Side-chain swaps in a minibinder against YafQ

The target is the bacterial mRNA interferase YafQ: MKYTVKPTSKFQKDLKRIQKRGYDMRLMTDIIKKLANGEILPPKNRDHNLSGNYSNCRECHIAPDWLLIYEVYEDELFLYLTRTGSHSDLF

The starting binder has 65 residues: SQERLREIRARMAELRDIRIAQGPDTDAQVQEGFMLLLEGLSLSPGATPAETREVFALWDAIKAQ

A model of the two together, with the target as the first chain:
């Protein structure tokens, strides 16, 4: 993979929560693999930059009410998984 | 599949034991452990709650050393 994947402590807590809710983990794993390979996500995932407090973050939609917030560091080739969950979970 | 889930758990346990015995960490071992966690969770429609808890526990042990 192009990027080294690094989950934050908050992402790991989010991961346990969404797994217990029965979210389809295949959908998230597919998106994470695409990002880690440097692939551009298709339009349905609505991948975009965030601003303000999340100025180094991007957000994409794994599914309609399932967000992934991540950061890419091009110099280090790191993909940080920052948060995941519903809009209500994260905002 | 059940066979793949067993392979994942076995490899994660191996990574845990390597890190305990050798002490030195590499980003490659932690990266492999996390990607195995994600693959194991992707198989969870066929996994029991106990198997799912074990995959998470193996990940916690890998990252803790």
């Amino acid at each position: 993979m192009k990027y080294t994947v690094k989950p934050t402590s908050k992402f790991q807590k989010d991961l346990k929560r969404i797994q217990k809710r029965g979210y389809d983990m295949r959908l998230m794993t597919d998106i994470i693999k695409k990002l880690a390979n440097g692939e551009i996500l298709p339009p349905k995932n609505r991948d975009h930059n965030l601003s303000g407090n999340y100025s180094n973050c991007r957000e994409c939609h794994i599914a309609p009410d399932w967000l992934l917030i991540y950061e890419v560091y091009e110099d280090e080739l790191f993909l940080y998984l920052t948060r995941t969950g519903s809009h209500s979970d994260l905002f | 599949s059940q066979e793949r889930l067993r392979e994942i758990r076995a490899r994660m346990a191996e990574l845990r034991d390597i890190r305990i015995a050798q002490g030195p960490d590499t980003d490659a071992q932690v990266q492999e452990g996390f990607m195995l966690l994600l693959e194991g969770l992707s198989l969870s429609p066929g996994a029991t709650p106990a198997e799912t808890r074990e995959v998470f526990a193996l990940w916690d042990a890998i990252k803790a050393q």

All structures and effects described here are model predictions, and none has been checked by experiment.

In the starting binder, Leu38 on helix 2 rests against target Ile32 and makes a backbone hydrogen bond to Thr29, while Trp59 on helix 3 touches and hydrogen bonds to target Gln12. Would dropping a design with Leu38 to Tyr and Trp59 to Val mean missing a better binder?

No, predicted binding declines sharply. The binder sits differently, with Tyr38 against target Phe11, Leu15, Met28, Ile32 and Leu81 and hydrogen bonded to Thr29, while Val59 makes no lasting contact. The bulky tyrosine may force the shift, or the lost tryptophan may allow it.

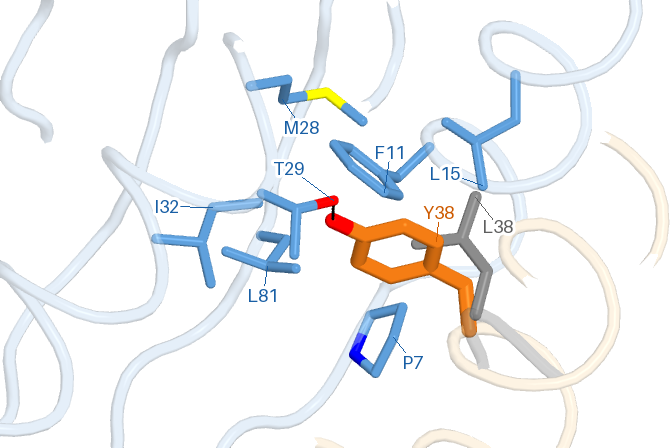
Leu38 to Tyr, with the old binder laid onto the new pose, showing the old side chain in gray, the new in orange, and target residues including Phe11, Thr29 and Ile32 in blue. In every panel, a dashed line is a polar contact in that particular model; the text follows the consensus of the predictions, so the two can differ.

Binder Ser42 touches target Arg26 and hydrogen bonds to Thr29, and binder Lys63 touches and hydrogen bonds to target Gln12. Do Ser42 to His and Lys63 to Leu together damage binding?

They do, and modelled binding suffers badly. His42 leans on target Thr29 and bonds to Asp30 instead, Leu63 merely touches target Gln12, and binder Leu38 loses its backbone bond. Giving up the original hydrogen bonds probably hurts, though neither swap can be blamed alone.

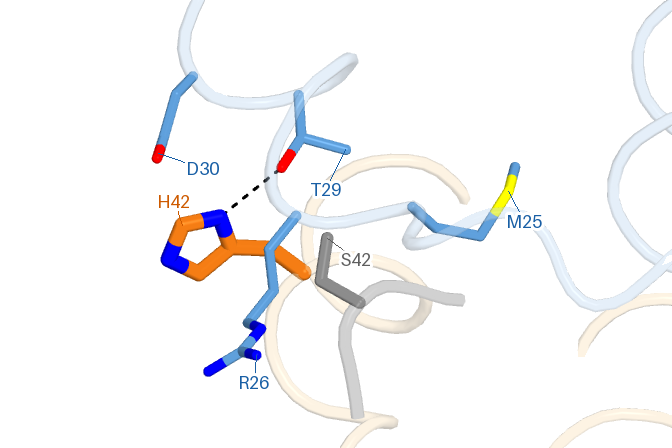
Ser42 to His beside target Met25, Arg26, Thr29 and Asp30.

Binder Phe34, on helix 2, lies against target Val5, Pro7 and Leu81, and binder Leu38 meets target Thr29 and Ile32. After Phe34 to Trp and Leu38 to Arg, how well does this design bind?

Far less well than before, by prediction. It has no reliable placement on the target, so contacts cannot explain the result. A larger ring and a charge may together be too much for this hydrophobic surface.

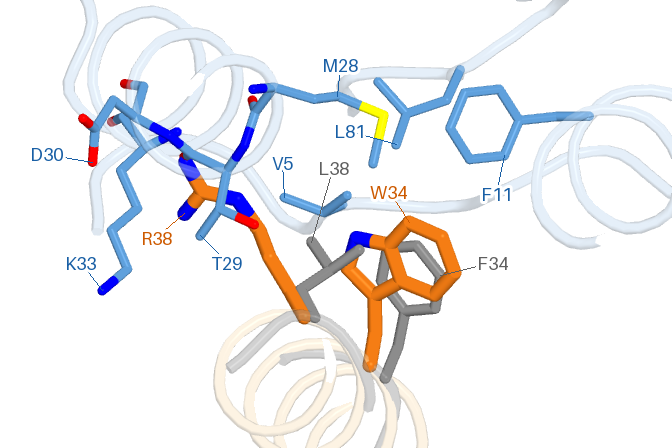
Phe34 to Trp and Leu38 to Arg, laid onto the earlier design's pose, near target Val5, Phe11, Met28 and Thr29.

Binder Leu41, on helix 2, nestles against target Leu15 and Met25. Could you say whether Leu41 to Trp is a favourable change?

No, it is predicted to be unfavourable. Trp41 touches the same partners, and binder Phe34 now reaches target Phe11. The contacts do not explain the decline, although a rigid indole may fit here less comfortably than leucine.

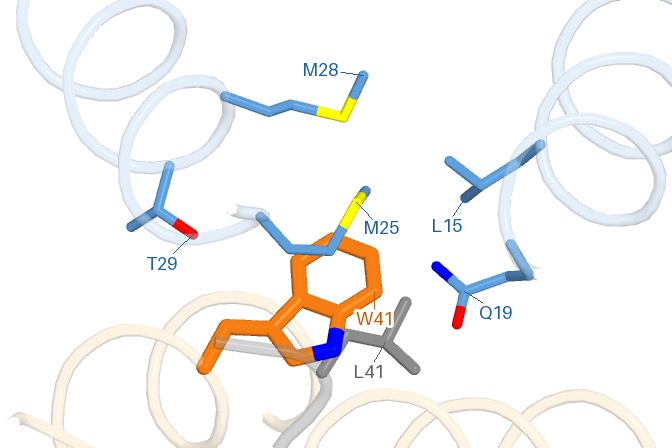
Leu41 to Trp among target Leu15, Gln19, Met25, Met28 and Thr29.

Binder Gln31, on helix 2, touches Thr4 and Val5 on a target strand and hydrogen bonds to the Val5 backbone. Would leaving out Gln31 to Ser mean missing a better binder?

Yes, it is predicted to bind better, and this design replaces the start as the incumbent. Ser31 keeps the same contacts with a shorter side chain, which may let the helix settle closer. Binder Phe34 gains target Phe11 and Leu15, and binder Met35 gains target Ile32. That packing apparently outweighs losses on helix 3, where Thr52 leaves target Gln19, Phe56 leaves target Leu15, and Asp60 loses its salt bridge to target Lys16.

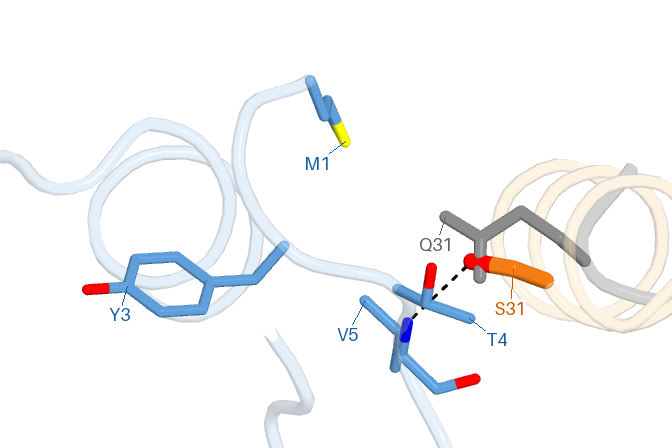
Gln31 to Ser beside target Met1, Tyr3, Thr4 and Val5.

Binder Glu39, on helix 2, only grazes target Thr29, and Val55 on helix 3 has no lasting target contact. Does combining Glu39 to Asp with Val55 to Leu harm binding?

It doesn't; computed binding improves, and both swaps join the incumbent. Asp39 forms a salt bridge with target Lys33, while Leu55 stays off the target. Binder Phe56 regains target Leu15, and binder Leu38 loses its backbone bond to target Thr29. The new charge pair is a plausible cause, but Leu55 could help indirectly.

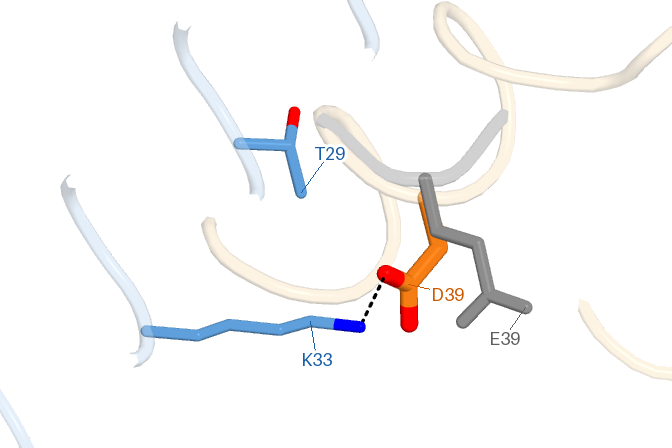
Glu39 to Asp with target Thr29 and Lys33.

The incumbent's Leu41 still sits against target Leu15 and Met25. How well does the binder hold after Leu41 to Tyr?

Less well, according to the model. Tyr41 keeps those partners and adds target Gln19, which binder Thr52 also touches, but binder Phe56 loses target Leu15. With tryptophan also faring worse, this site seems to prefer an aliphatic side chain to a large ring.

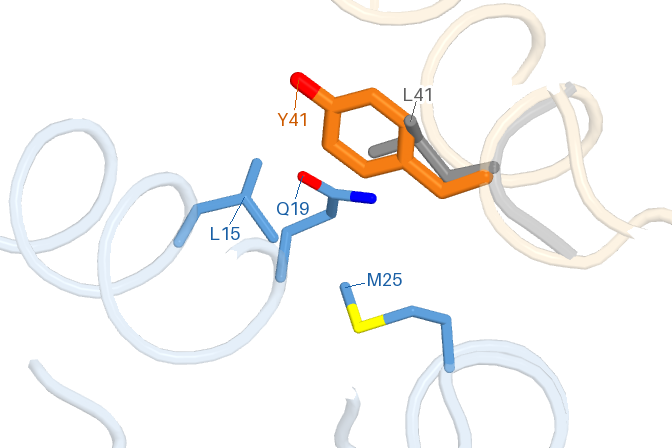
Leu41 to Tyr against target Leu15, Gln19 and Met25.

Binder Phe34 now spans target Val5, Pro7, Phe11, Leu15 and Leu81, while Ser44, in a binder loop, brushes target Arg26. Is Phe34 to Leu with Ser44 to Met favourable for binding?

It is neutral in the prediction, so the incumbent stays. Leu34 reaches only target Val5 and Pro7, and Met44 finds no steady partner. Binder Asp27 gains target Phe78, and binder Leu38 and Ala47 make backbone hydrogen bonds to target Thr29 and Gln19, respectively. These gains may offset the lost ring.

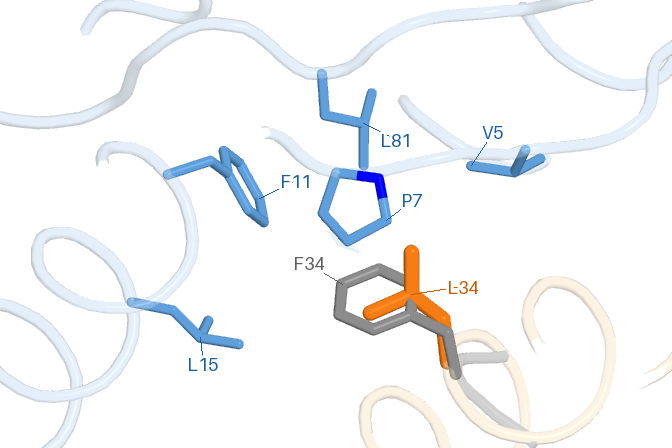
Phe34 to Leu among target Val5, Pro7, Phe11, Leu15 and Leu81.

Binder Gly46 lies in a loop with no steady target contact, and Phe56 on helix 3 rests on target Leu15 and Lys16. Would passing over Gly46 to Pro with Phe56 to Tyr cost us a better binder?

No, it is expected to bind about the same, and neither swap is kept. Pro46 stays off the target, and Tyr56 touches only target Lys16. The contact with target Leu15 may therefore matter little at this position.

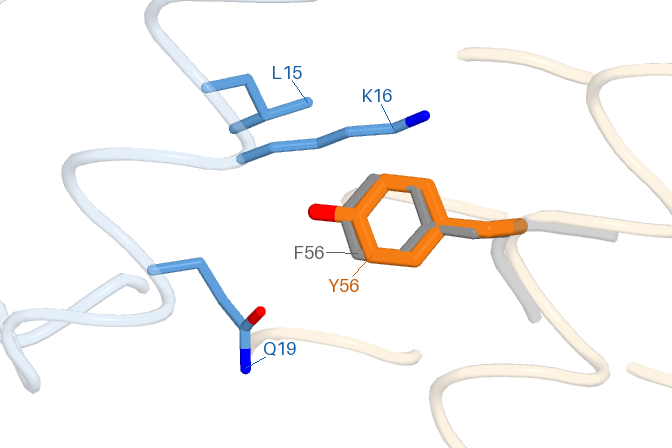
Phe56 to Tyr beside target Leu15, Lys16 and Gln19.

Binder Val30 belongs to helix 2 but does not engage the target. Does Val30 to Lys damage binding?

It doesn't; predicted binding is stable, and the incumbent stands. Lys30 does not engage the target either, so its charge can probably remain in water.

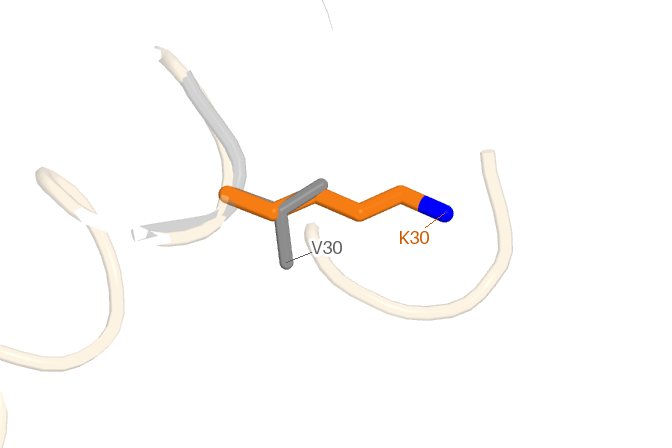
Val30 to Lys, with no target residue close enough to draw.

Binder Asp60, on helix 3, has no steady target partner in the incumbent. After Asp60 to Glu, how well does the design bind?

About as well as before, the model suggests, so Asp60 stays. Glu60 just skims target Gln12. Its extra length does not restore the earlier salt bridge to target Lys16, which may be why little changes.

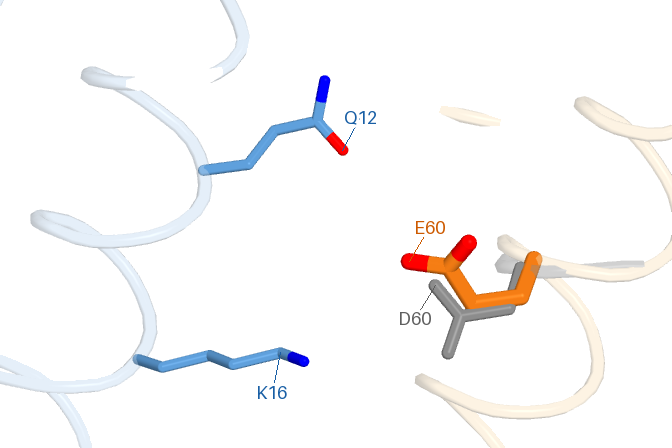
Asp60 to Glu near target Gln12 and Lys16.

Neither binder Asp25, in a loop, nor binder Ala61, on helix 3, keeps contact with the target. Could you say whether Asp25 to Leu with Ala61 to Val is favourable?

Yes, predicted binding improves, and both swaps pass into the incumbent. Neither new side chain holds on to the target, so the contacts offer no explanation. An effect on the binder's own shape or charge is possible, and either swap could be responsible.

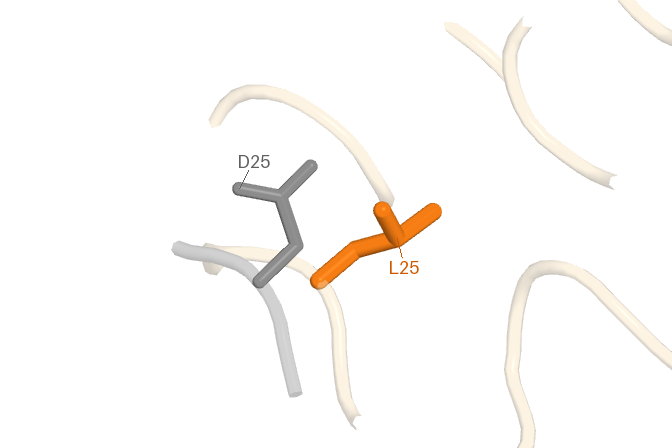
Asp25 to Leu, with no target residue near enough to show.

Binder Phe34 covers the hydrophobic patch around target Pro7 and Phe11. Binder Ser42 touches target Met25 and Arg26 and hydrogen bonds to Thr29 and the Met25 backbone. Would discarding Phe34 to Met with Ser42 to Leu mean missing a better binder?

No, computed binding falls steeply. Met34 retains only target Pro7, and Leu42 touches target Met25, Arg26 and Thr29 without hydrogen bonding. Binder Lys63 trades its bond to target Gln12 for simple contact, and binder Asp27 stops packing against target Lys6. Thinner packing and the missing hydroxyl are both plausible causes.

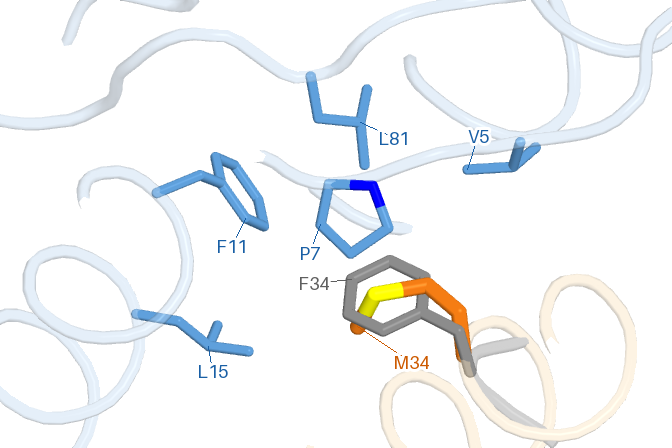
Phe34 to Met among target Val5, Pro7, Phe11, Leu15 and Leu81.

Binder Gln2, on helix 1, lies outside the interface. Does Gln2 to Arg hurt binding?

It doesn't; modelled binding holds steady, and the incumbent is unchanged. Arg2 also lies outside the interface, probably too far away for its charge to matter.

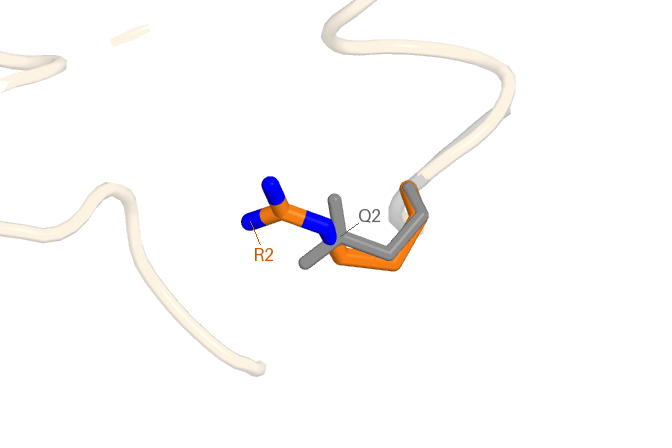
Gln2 to Arg, with no target residue within drawing range.

Binder Ile18, on helix 1, has no lasting target contact, and Thr52 on helix 3 lightly brushes target Gln19. How does binding fare after Ile18 to Glu and Thr52 to Ile?

It is predicted to be much as before, and neither swap is carried forward. Glu18 remains off the target, while Ile52 settles against target Gln19. Hydrophobic contact with that polar side chain may be worth little.

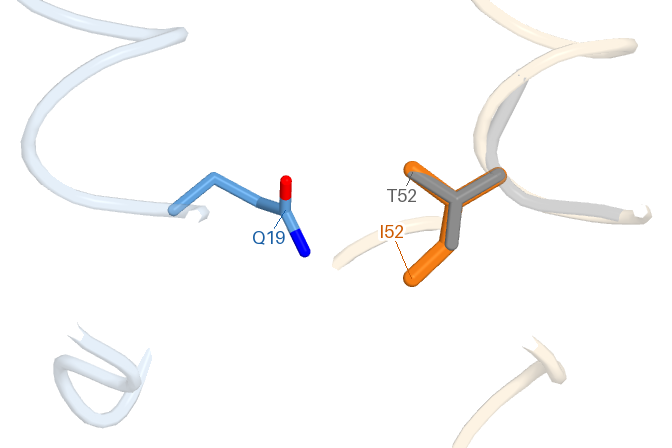
Thr52 to Ile beside target Gln19.

Binder Phe34 touches target Val5, Pro7, Phe11, Leu15 and Leu81, and its neighbour Met35 touches target Met1, Val5, Ile32 and Lys33. Is Phe34 to Val with Met35 to Tyr a favourable change?

No, it is strongly unfavourable in the prediction. Val34 reaches only target Pro7, and Tyr35 loses target Ile32. Binder Asp27 and Ser31 lose packing against target Lys6 and Thr4, respectively, although helix 3 gains contacts with target Gln12, Lys16 and Gln19. Helix 2 probably seats less well, through either swap or both.

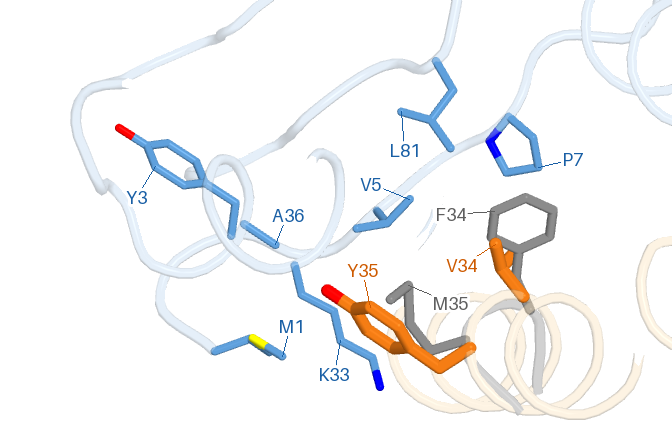
Met35 to Tyr and Phe34 to Val near target Met1, Val5, Pro7, Lys33 and Leu81.

The best design overall, predicted to bind far better than the start, carries Asp25 to Leu, Gln31 to Ser, Glu39 to Asp, Val55 to Leu and Ala61 to Val: SQERLREIRARMAELRDIRIAQGPLTDAQVSEGFMLLLDGLSLSPGATPAETRELFALWDVIKAQ

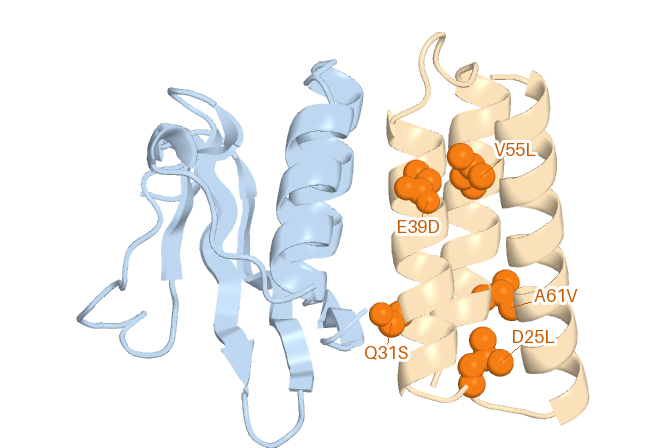
The final complex, with the target pale blue, the binder pale orange, and side chains that differ from the start as orange spheres.

The predictions favour a binder whose helix 2 presents hydrophobic Phe34, Met35, Leu38 and Leu41 to the target surface around Val5, Phe11, Leu15, Met25 and Ile32. Short polar side chains flank them: Ser31 bonds to the backbone of target Val5, Ser42 bonds to target Met25 and Thr29, and Asp27 and Asp39 pair with target Lys6 and Lys33. On helix 3, aromatic Phe56 covers target Leu15 and Lys16, while Trp59 and Lys63 hydrogen bond to target Gln12.

The clearest predicted preferences, from single swaps, are serine over glutamine at binder position 31 and leucine over large aromatics at 41. Paired swaps suggest, less certainly, avoiding bulk or charge at 38, large replacements for Ser42, and the loss of hydrogen bonds to target Gln12. They also favour keeping Phe34 and Met35, although leucine at 34 is tolerated in one pairing.